Let's begin with a 115-residue nanobody and the way it sits on its target, a CENP-V/GFA domain-containing protein from Ruegeria. Every structure and outcome here is computed, and none has been measured.

The target sequence, possibly one domain of the protein: MKKIQGGCYCGAVRYQIATPPVWSGHCHCRSCQMALGGAFATWAKVAAEDFAVIKGEIQHIEKTSGIRRGFCRDCGTTLTYAALNEVEGQDWSADAWFSAVTLDDPSIAQPKAHIFVSHQQPWIKLDDGLPTFPEF

The starting nanobody: QVQLVESGGGLVQAGGSLRLSCAASGFKFRFYVMYWYRQAPGKEREWVAAINLETGETEYADSVKGRFTISRDNAKNTVYLQMNSLKPEDTAVYYCYVQRVGIYWGQGTQVTVSA

In silico complex, binder last:
């Protein structure tokens, strides 16, 4: 099976996924905008068991209740986004959410929708034909 | 559910050897890199060794290089840490670790090296 890989900007953190992303989308929520410093964030997901860190370590930061962002401590690239479960601080989510643009070949992600467009910045014009959802 | 269970710790005199085991379940074992970390009293956890479970490639922290050997048995979903020439400075709780998006630690096994 061909290995699908990605990583941070500086190369210190590398990951692999066992399948192509099962879904990808553009999130316009304020948390994503502020956390990444962009107009929106493009996420992809695979089953949690299909995401593995294979070089380095994803560093985590948790500044808001129940949300953990994963990033490279050396270059700051945001790699992952996870809701925390309440049990012992371990991640029990069934899905792995990661930044689609950190794939070595980002074109495999193929975003399917814009979500939280009620928070879309007014200077962004969407014309890609994708479905939009005002909220969650 | 990801489960990691360490065993094999104990009390040993300096210069001695121990072999730690980490039994893993609940994930595609060969797809991951597994790590050993340790934590001495009053110190932060520190990385010790890593093994890519698919390829068998290994890496070691400088403080243990040449003394410790990480290995795997993919049929038993188990990772080992062979610790030779132990020093009192190696006294710590030893943890196995795997990272998906989230972080998964075992409960740890105590290693105590007496002078």
């Amino acid at each position: 099976m061909k290995k699908i890989q990605g990583g941070c900007y500086c190369g210190a953190v590398r990951y692999q996924i066992a399948t192509p992303p099962v879904w990808s989308g553009h999130c316009h929520c304020r948390s994503c905008q502020m956390a990444l410093g962009g107009a929106f964030a493009t996420w992809a997901k695979v089953a949690a068991e299909d995401f593995a860190v294979i070089k380095g370590e994803i560093q985590h930061i948790e500044k808001t209740s129940g949300i953990r962002r994963g990033f490279c401590r050396d270059c700051g690239t945001t790699l992952t986004y996870a809701a925390l479960n309440e049990v012992e601080g371990q991640d029990w989510s069934a899905d792995a959410w990661f930044s689609a643009v950190t794939l070595d070949d980002p074109s495999i992600a193929q975003p399917k929708a814009h979500i939280f467009v009620s928070h879309q910045q007014p200077w962004i014009k969407l014309d890609d034909g994708l479905p939009t959802f005002p909220e969650f | 559910q990801v489960q990691l269970v360490e065993s094999g710790g104990g009390l040993v005199q300096a210069g001695g050897s121990l072999r730690l085991s980490c039994a893993a379940s609940g994930f595609k074992f060969r797809f991951y890199v597994m790590y050993w970390y340790r934590q001495a009293p009053g110190k932060e956890r520190e990385w010790v060794a890593a093994i890519n479970l698919e390829t068998g490639e290994t890496e070691y922290a400088d403080s243990v290089k040449g003394r410790f050997t990480i290995s795997r048995d993919n049929a038993k979903n188990t990772v080992y840490l062979q610790m030779n020439s132990l020093k009192p400075e190696d006294t710590a709780v030893y943890y196995c670790y795997v990272q998906r998006v989230g972080i998964y630690w075992g409960q740890g096994t105590q290693v105590t090296v007496s002078a």

Numbering runs sequentially along each chain, not by an antibody scheme.

The nanobody's CDR1 loop lays Phe31 and Tyr32 against the target around Phe51 and Ala52, with Lys28 and Val33 on either side. In CDR3, Gln99 pairs backbone to backbone with target Val53, and Val101 rests on a largely nonpolar patch. Elsewhere, binder Tyr37 hydrogen-bonds to target Glu57, and binder Glu54 forms a salt bridge with target Lys3.

We compare each mutant with the parent sequence, meaning the best design so far.

## Tryptophan at 31

We start with tryptophan in place of Phe31. This phenylalanine packs against target Gln16, Ile17, Ala18, Asp50, Phe51 and Ala52, and makes a backbone hydrogen bond to Gln16.

The mutant ranks far worse, and the prediction cannot place it on the target with confidence. The double ring is probably too bulky for the site. We keep phenylalanine.

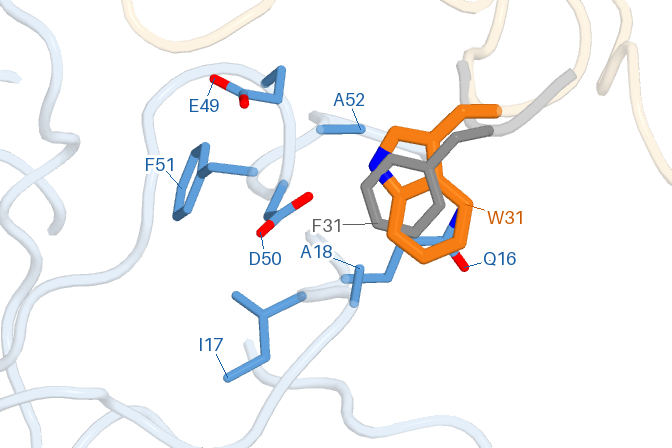
Tryptophan (orange) in place of Phe31 (gray), with target residues in blue, including Gln16, Ala18 and Phe51. The close-ups each come from a single predicted structure, whose polar contacts are dashed; the text goes by what most predictions agree on, which may be fewer bonds.

## Tyrosine at 28

Next comes tyrosine in place of Lys28, a CDR1 residue that lies against target Glu49 and forms a salt bridge with Asp50.

This ranks far worse, with no dependable binding arrangement. A positive, flexible side chain suits those acidic neighbours, and a neutral ring presumably cannot stand in for it. Lysine stays.

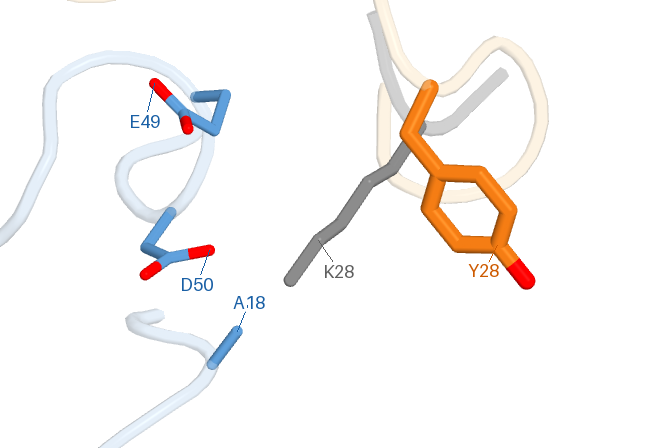
Tyrosine in place of Lys28, near target Ala18, Glu49 and Asp50.

## Leucine at 31

Now consider leucine in place of Phe31, whose ring touches both the target's Gln16–Ala18 and Asp50–Ala52 stretches.

The ranking is about the same, so the parent sequence stands. Leucine keeps the backbone hydrogen bond and most of the packing, but misses target Ile17 and Phe51. Binder Arg100 also loses touch with target Glu49, as does binder Ile103 with target His60. A smaller hydrophobic group apparently fills the site well enough.

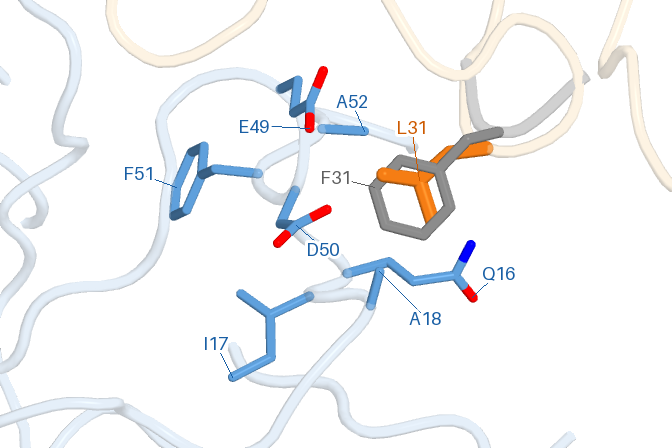
Leucine in place of Phe31, with target Gln16–Ala18 and Glu49–Ala52.

## Tyrosine at 31

Tyrosine in place of Phe31 adds just a hydroxyl to the ring that packs by target Ile17 and Phe51.

The mutant ranks far worse and has no reliable pose, so we leave it behind. Together with tryptophan and leucine, it suggests a site that tolerates shrinking but resists anything larger or more polar.

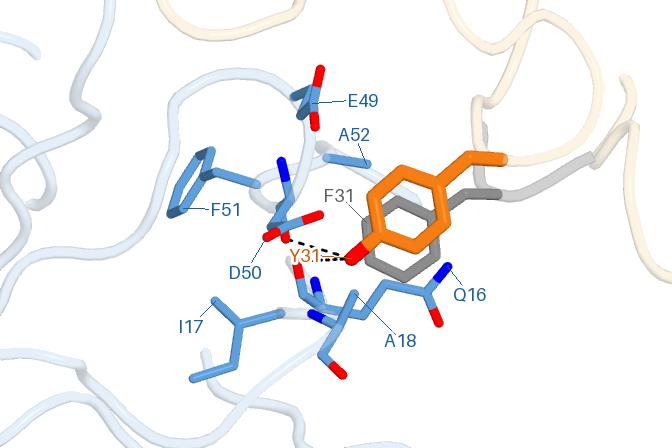
Tyrosine in place of Phe31, near target Ile17, Ala18 and Phe51.

## Isoleucine at 34

Here we have isoleucine in place of Met34, a CDR1 residue with no consistent target contact.

It ranks better and becomes the parent sequence. Isoleucine makes no consistent contact either, so the interface doesn't explain the gain. This position usually faces a nanobody's core, where a stiffer, branched side chain might steady the loop.

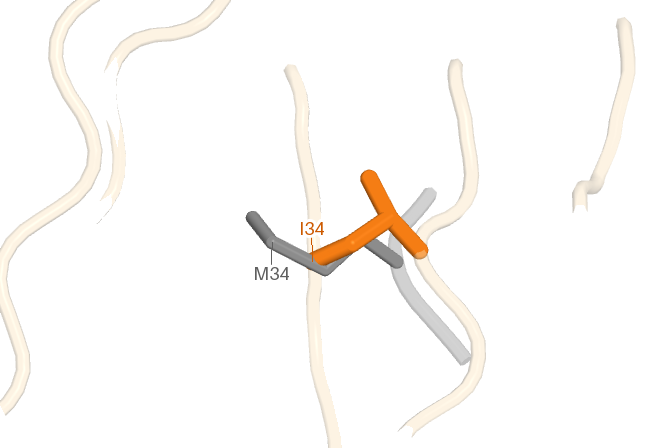
Isoleucine in place of Met34, with no target residue close enough to show.

## Serine at 32

The next mutation is serine in place of Tyr32. The tyrosine hydrogen-bonds to the backbone of target Glu49 and Phe51, and packs against Ala52.

Serine ranks far worse, leaving the complex poorly defined. It still offers a hydroxyl, but likely lacks the reach and packing surface that a ring provides. We drop it.

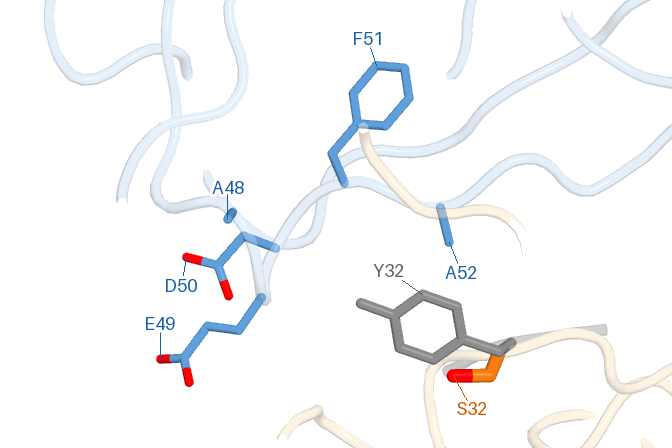
Serine in place of Tyr32, beside target Ala48–Ala52.

## Histidine at 32

What about histidine in place of Tyr32, again facing target Ala52 and the backbone of Glu49 and Phe51?

This mutant ranks about level with the parent sequence and is not adopted. Histidine keeps the Ala52 packing without the backbone hydrogen bonds. Those bonds therefore seem dispensable, at least when another polar ring occupies the space.

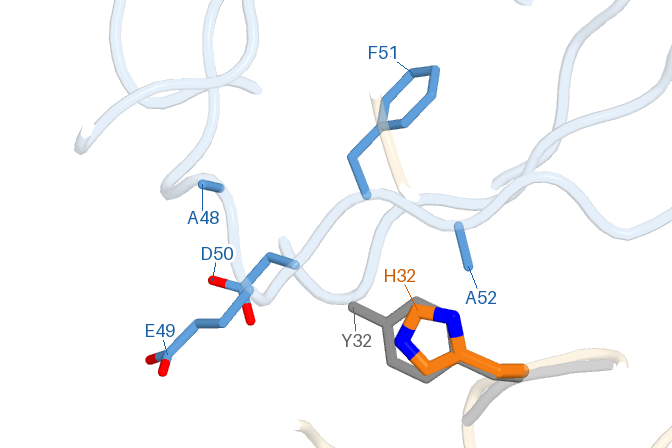
Histidine in place of Tyr32, near target Glu49, Phe51 and Ala52.

## Tyrosine at 31, with Ile34

We return to tyrosine in place of Phe31, now with Ile34 present. The phenylalanine still lies between target Gln16–Ala18 and Asp50–Ala52.

Again the mutant ranks far worse, with no trustworthy placement. Whatever Ile34 contributes, it doesn't appear to make room for the hydroxyl, and Phe31 remains.

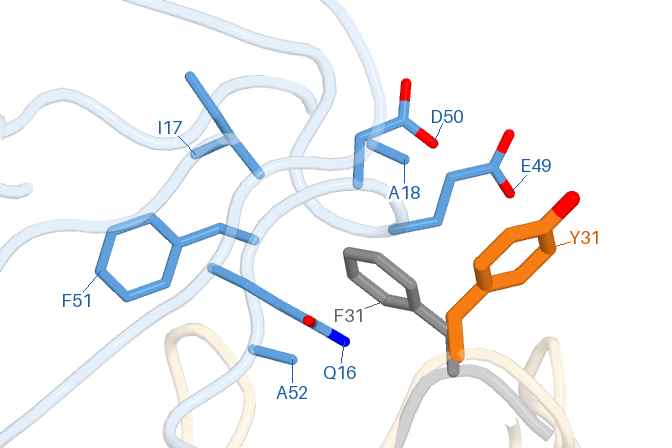
Tyrosine in place of Phe31, with target Gln16–Ala18 and Glu49–Ala52.

## Asparagine at 101

In CDR3, we try asparagine in place of Val101. Valine packs against target Phe51, Thr80 and Ala96, and makes a backbone hydrogen bond to His60.

The result ranks worse. Asparagine keeps Ala96 and finds a hydrogen bond to the backbone of target Asp95, but gives up Phe51, Thr80 and His60. Binder Arg100 also leaves target Glu49. The new bond probably cannot repay what is lost by putting a polar amide on this patch, and valine stays.

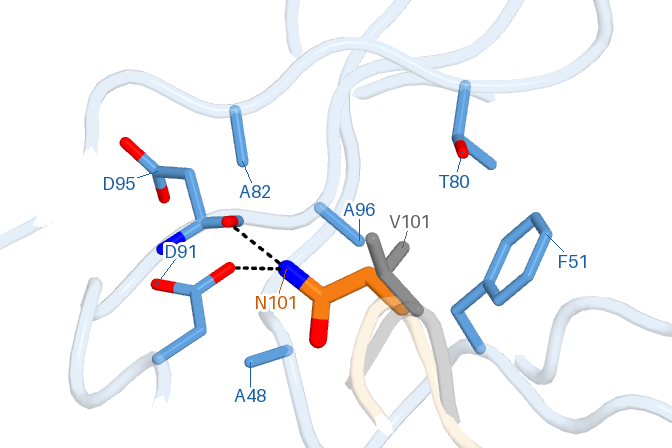
Asparagine in place of Val101, among target Phe51, Thr80, Asp95 and Ala96.

## Phenylalanine at 32

Phenylalanine in place of Tyr32 removes the hydroxyl from the residue that packs on target Ala52 and hydrogen-bonds to the nearby backbone.

This ranks far worse, yields no convincing pose and is set aside. Lost hydrogen bonds cannot be the whole story, since histidine manages without them. With serine in mind too, we can infer that the position needs both a ring and some polarity.

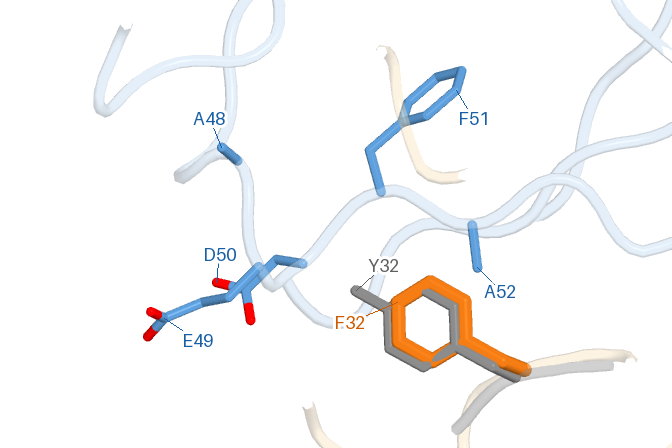
Phenylalanine in place of Tyr32, facing target Glu49, Phe51 and Ala52.

## Leucine at 35

Now take leucine in place of Tyr35, a CDR1 residue that in the parent sequence hydrogen-bonds to the backbone of target Gly56.

Leucine ranks far worse, and its position on the target becomes uncertain. Its side chain is shorter and cannot hydrogen-bond, so it plausibly removes an anchor on this target loop. We retain tyrosine.

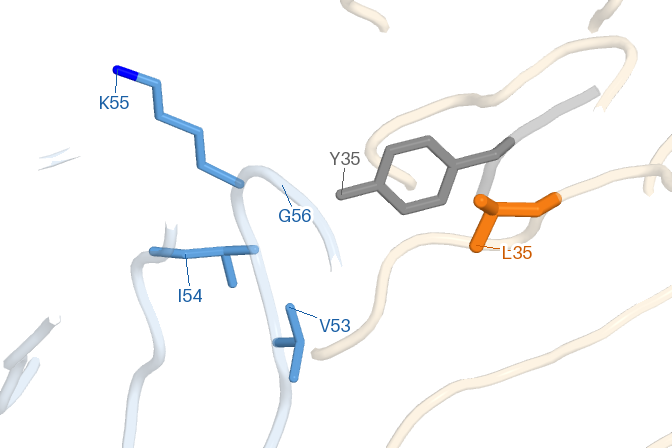
Leucine in place of Tyr35, alongside target Val53–Gly56.

## Glycine at 103

Glycine in place of Ile103 strips away a CDR3 side chain that packs against target His60.

The mutant ranks better, and we carry it forward. Glycine gives up that packing and only grazes target Trp92, so the contacts don't account for the improvement. Perhaps the extra backbone freedom lets CDR3 settle more comfortably.

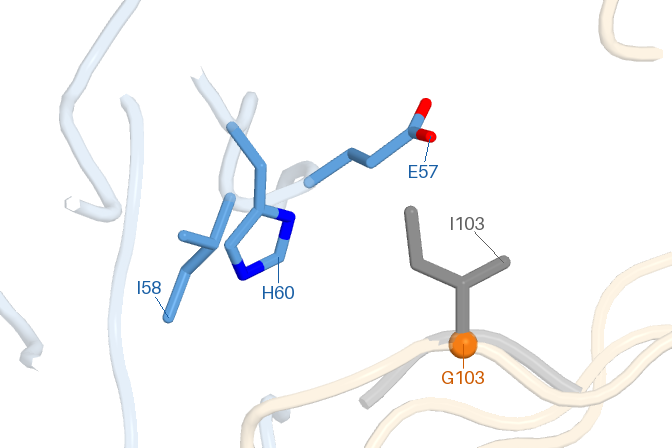
Glycine in place of Ile103, near target Glu57, Ile58 and His60.

## Arginine at 102

Next door, we put arginine in place of Gly102, which just brushes target His60 and Trp92.

This ranks better and gives us a new parent sequence. Arginine packs against Trp92. Its long chain and flat, positive tip are well suited to an aromatic face, which may explain the gain.

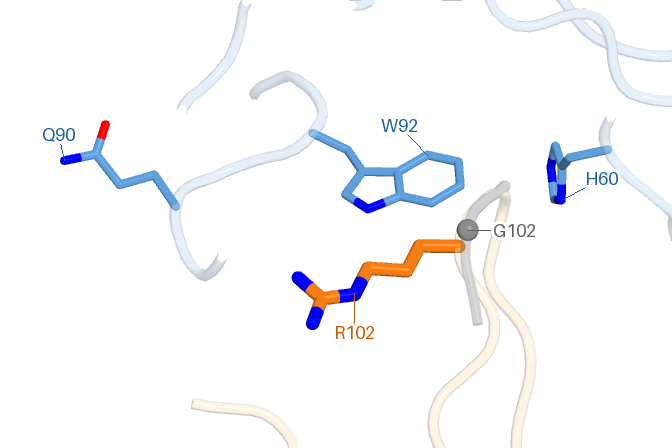
Arginine in place of Gly102, with target His60, Gln90 and Trp92.

## Leucine at 31, with Ile34, Arg102 and Gly103

We revisit leucine in place of Phe31, whose packing still includes target Ile17 and Phe51.

The ranking hardly moves, and we keep phenylalanine. Leucine again misses those residues while holding on to Gln16, Ala18, Asp50 and Ala52. Binder Tyr32 gains packing and a hydrogen bond to the backbone at target Phe51, which may partly compensate.

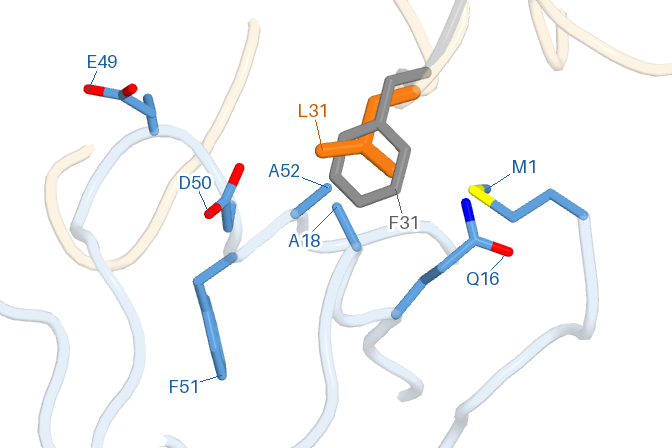
Leucine in place of Phe31, near target Gln16, Ala18, Asp50 and Ala52.

## Tyrosine at 31, with Ile34, Arg102 and Gly103

The same parent sequence now receives tyrosine in place of Phe31, whose contacts along Gln16–Ala18 and Asp50–Ala52 of the target are unchanged.

It ranks far worse and is not kept. This time there is a pose to inspect: tyrosine adds hydrogen bonds to the backbone of target Gln16, Ala18 and Asp50, and loses the Phe51 packing. Leucine loses that packing harmlessly, so the contacts alone don't explain the drop. Accommodating the hydroxyl may cost more than its bonds return.

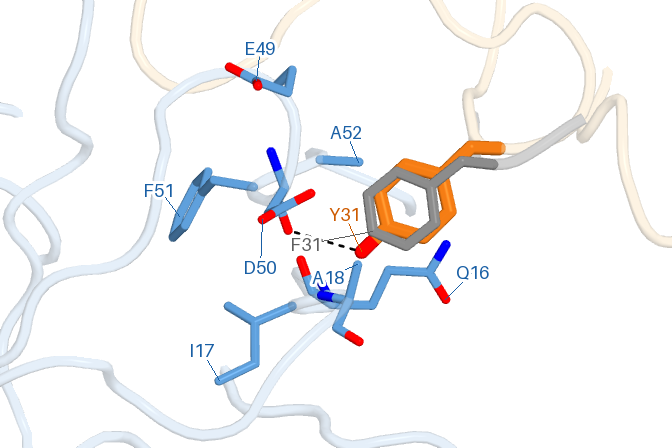
Tyrosine in place of Phe31, with target Gln16, Ala18, Asp50 and Phe51.

## The resulting design

The best design carries isoleucine in place of Met34, arginine in place of Gly102 and glycine in place of Ile103. It ranks far better than the start, and its interface is predicted with confidence.

Its sequence: QVQLVESGGGLVQAGGSLRLSCAASGFKFRFYVIYWYRQAPGKEREWVAAINLETGETEYADSVKGRFTISRDNAKNTVYLQMNSLKPEDTAVYYCYVQRVRGYWGQGTQVTVSA

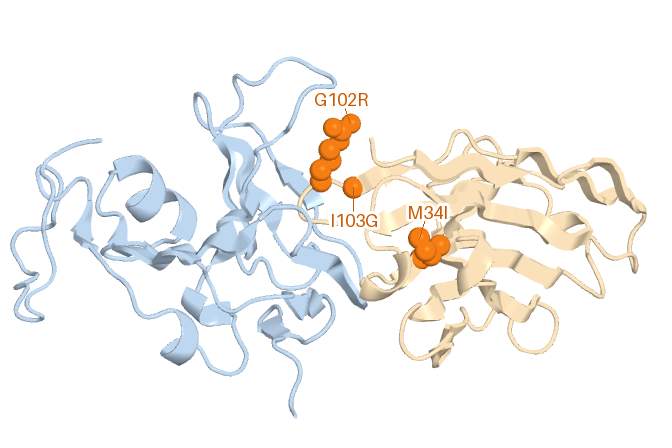
The whole final complex, with the target pale blue, the binder pale orange and the side chains that differ from the start as orange spheres.

## What this target wants

In CDR1, the predictions favor positively charged Lys28 by target Asp50, a hydrophobic residue no larger than phenylalanine at 31, and a polar ring at 32. They also favor Tyr35, which now reaches the backbone of target Lys55 and Gly56, with isoleucine beside it at 34.

In CDR3, they favor nonpolar Val101 against target Phe51, Thr80, Trp92 and Ala96, then arginine on Trp92 and glycine at 103. Binder Val33, Tyr37, Glu54, Tyr97, Gln99 and Arg100 also contribute contacts, though no mutant tests them.

They argue against tyrosine at 28, tyrosine or tryptophan at 31, serine or phenylalanine at 32, leucine at 35 and asparagine at 101. On this surface, a new hydrogen bond is not enough to improve predicted binding when the side chain's size or polarity suits the site poorly.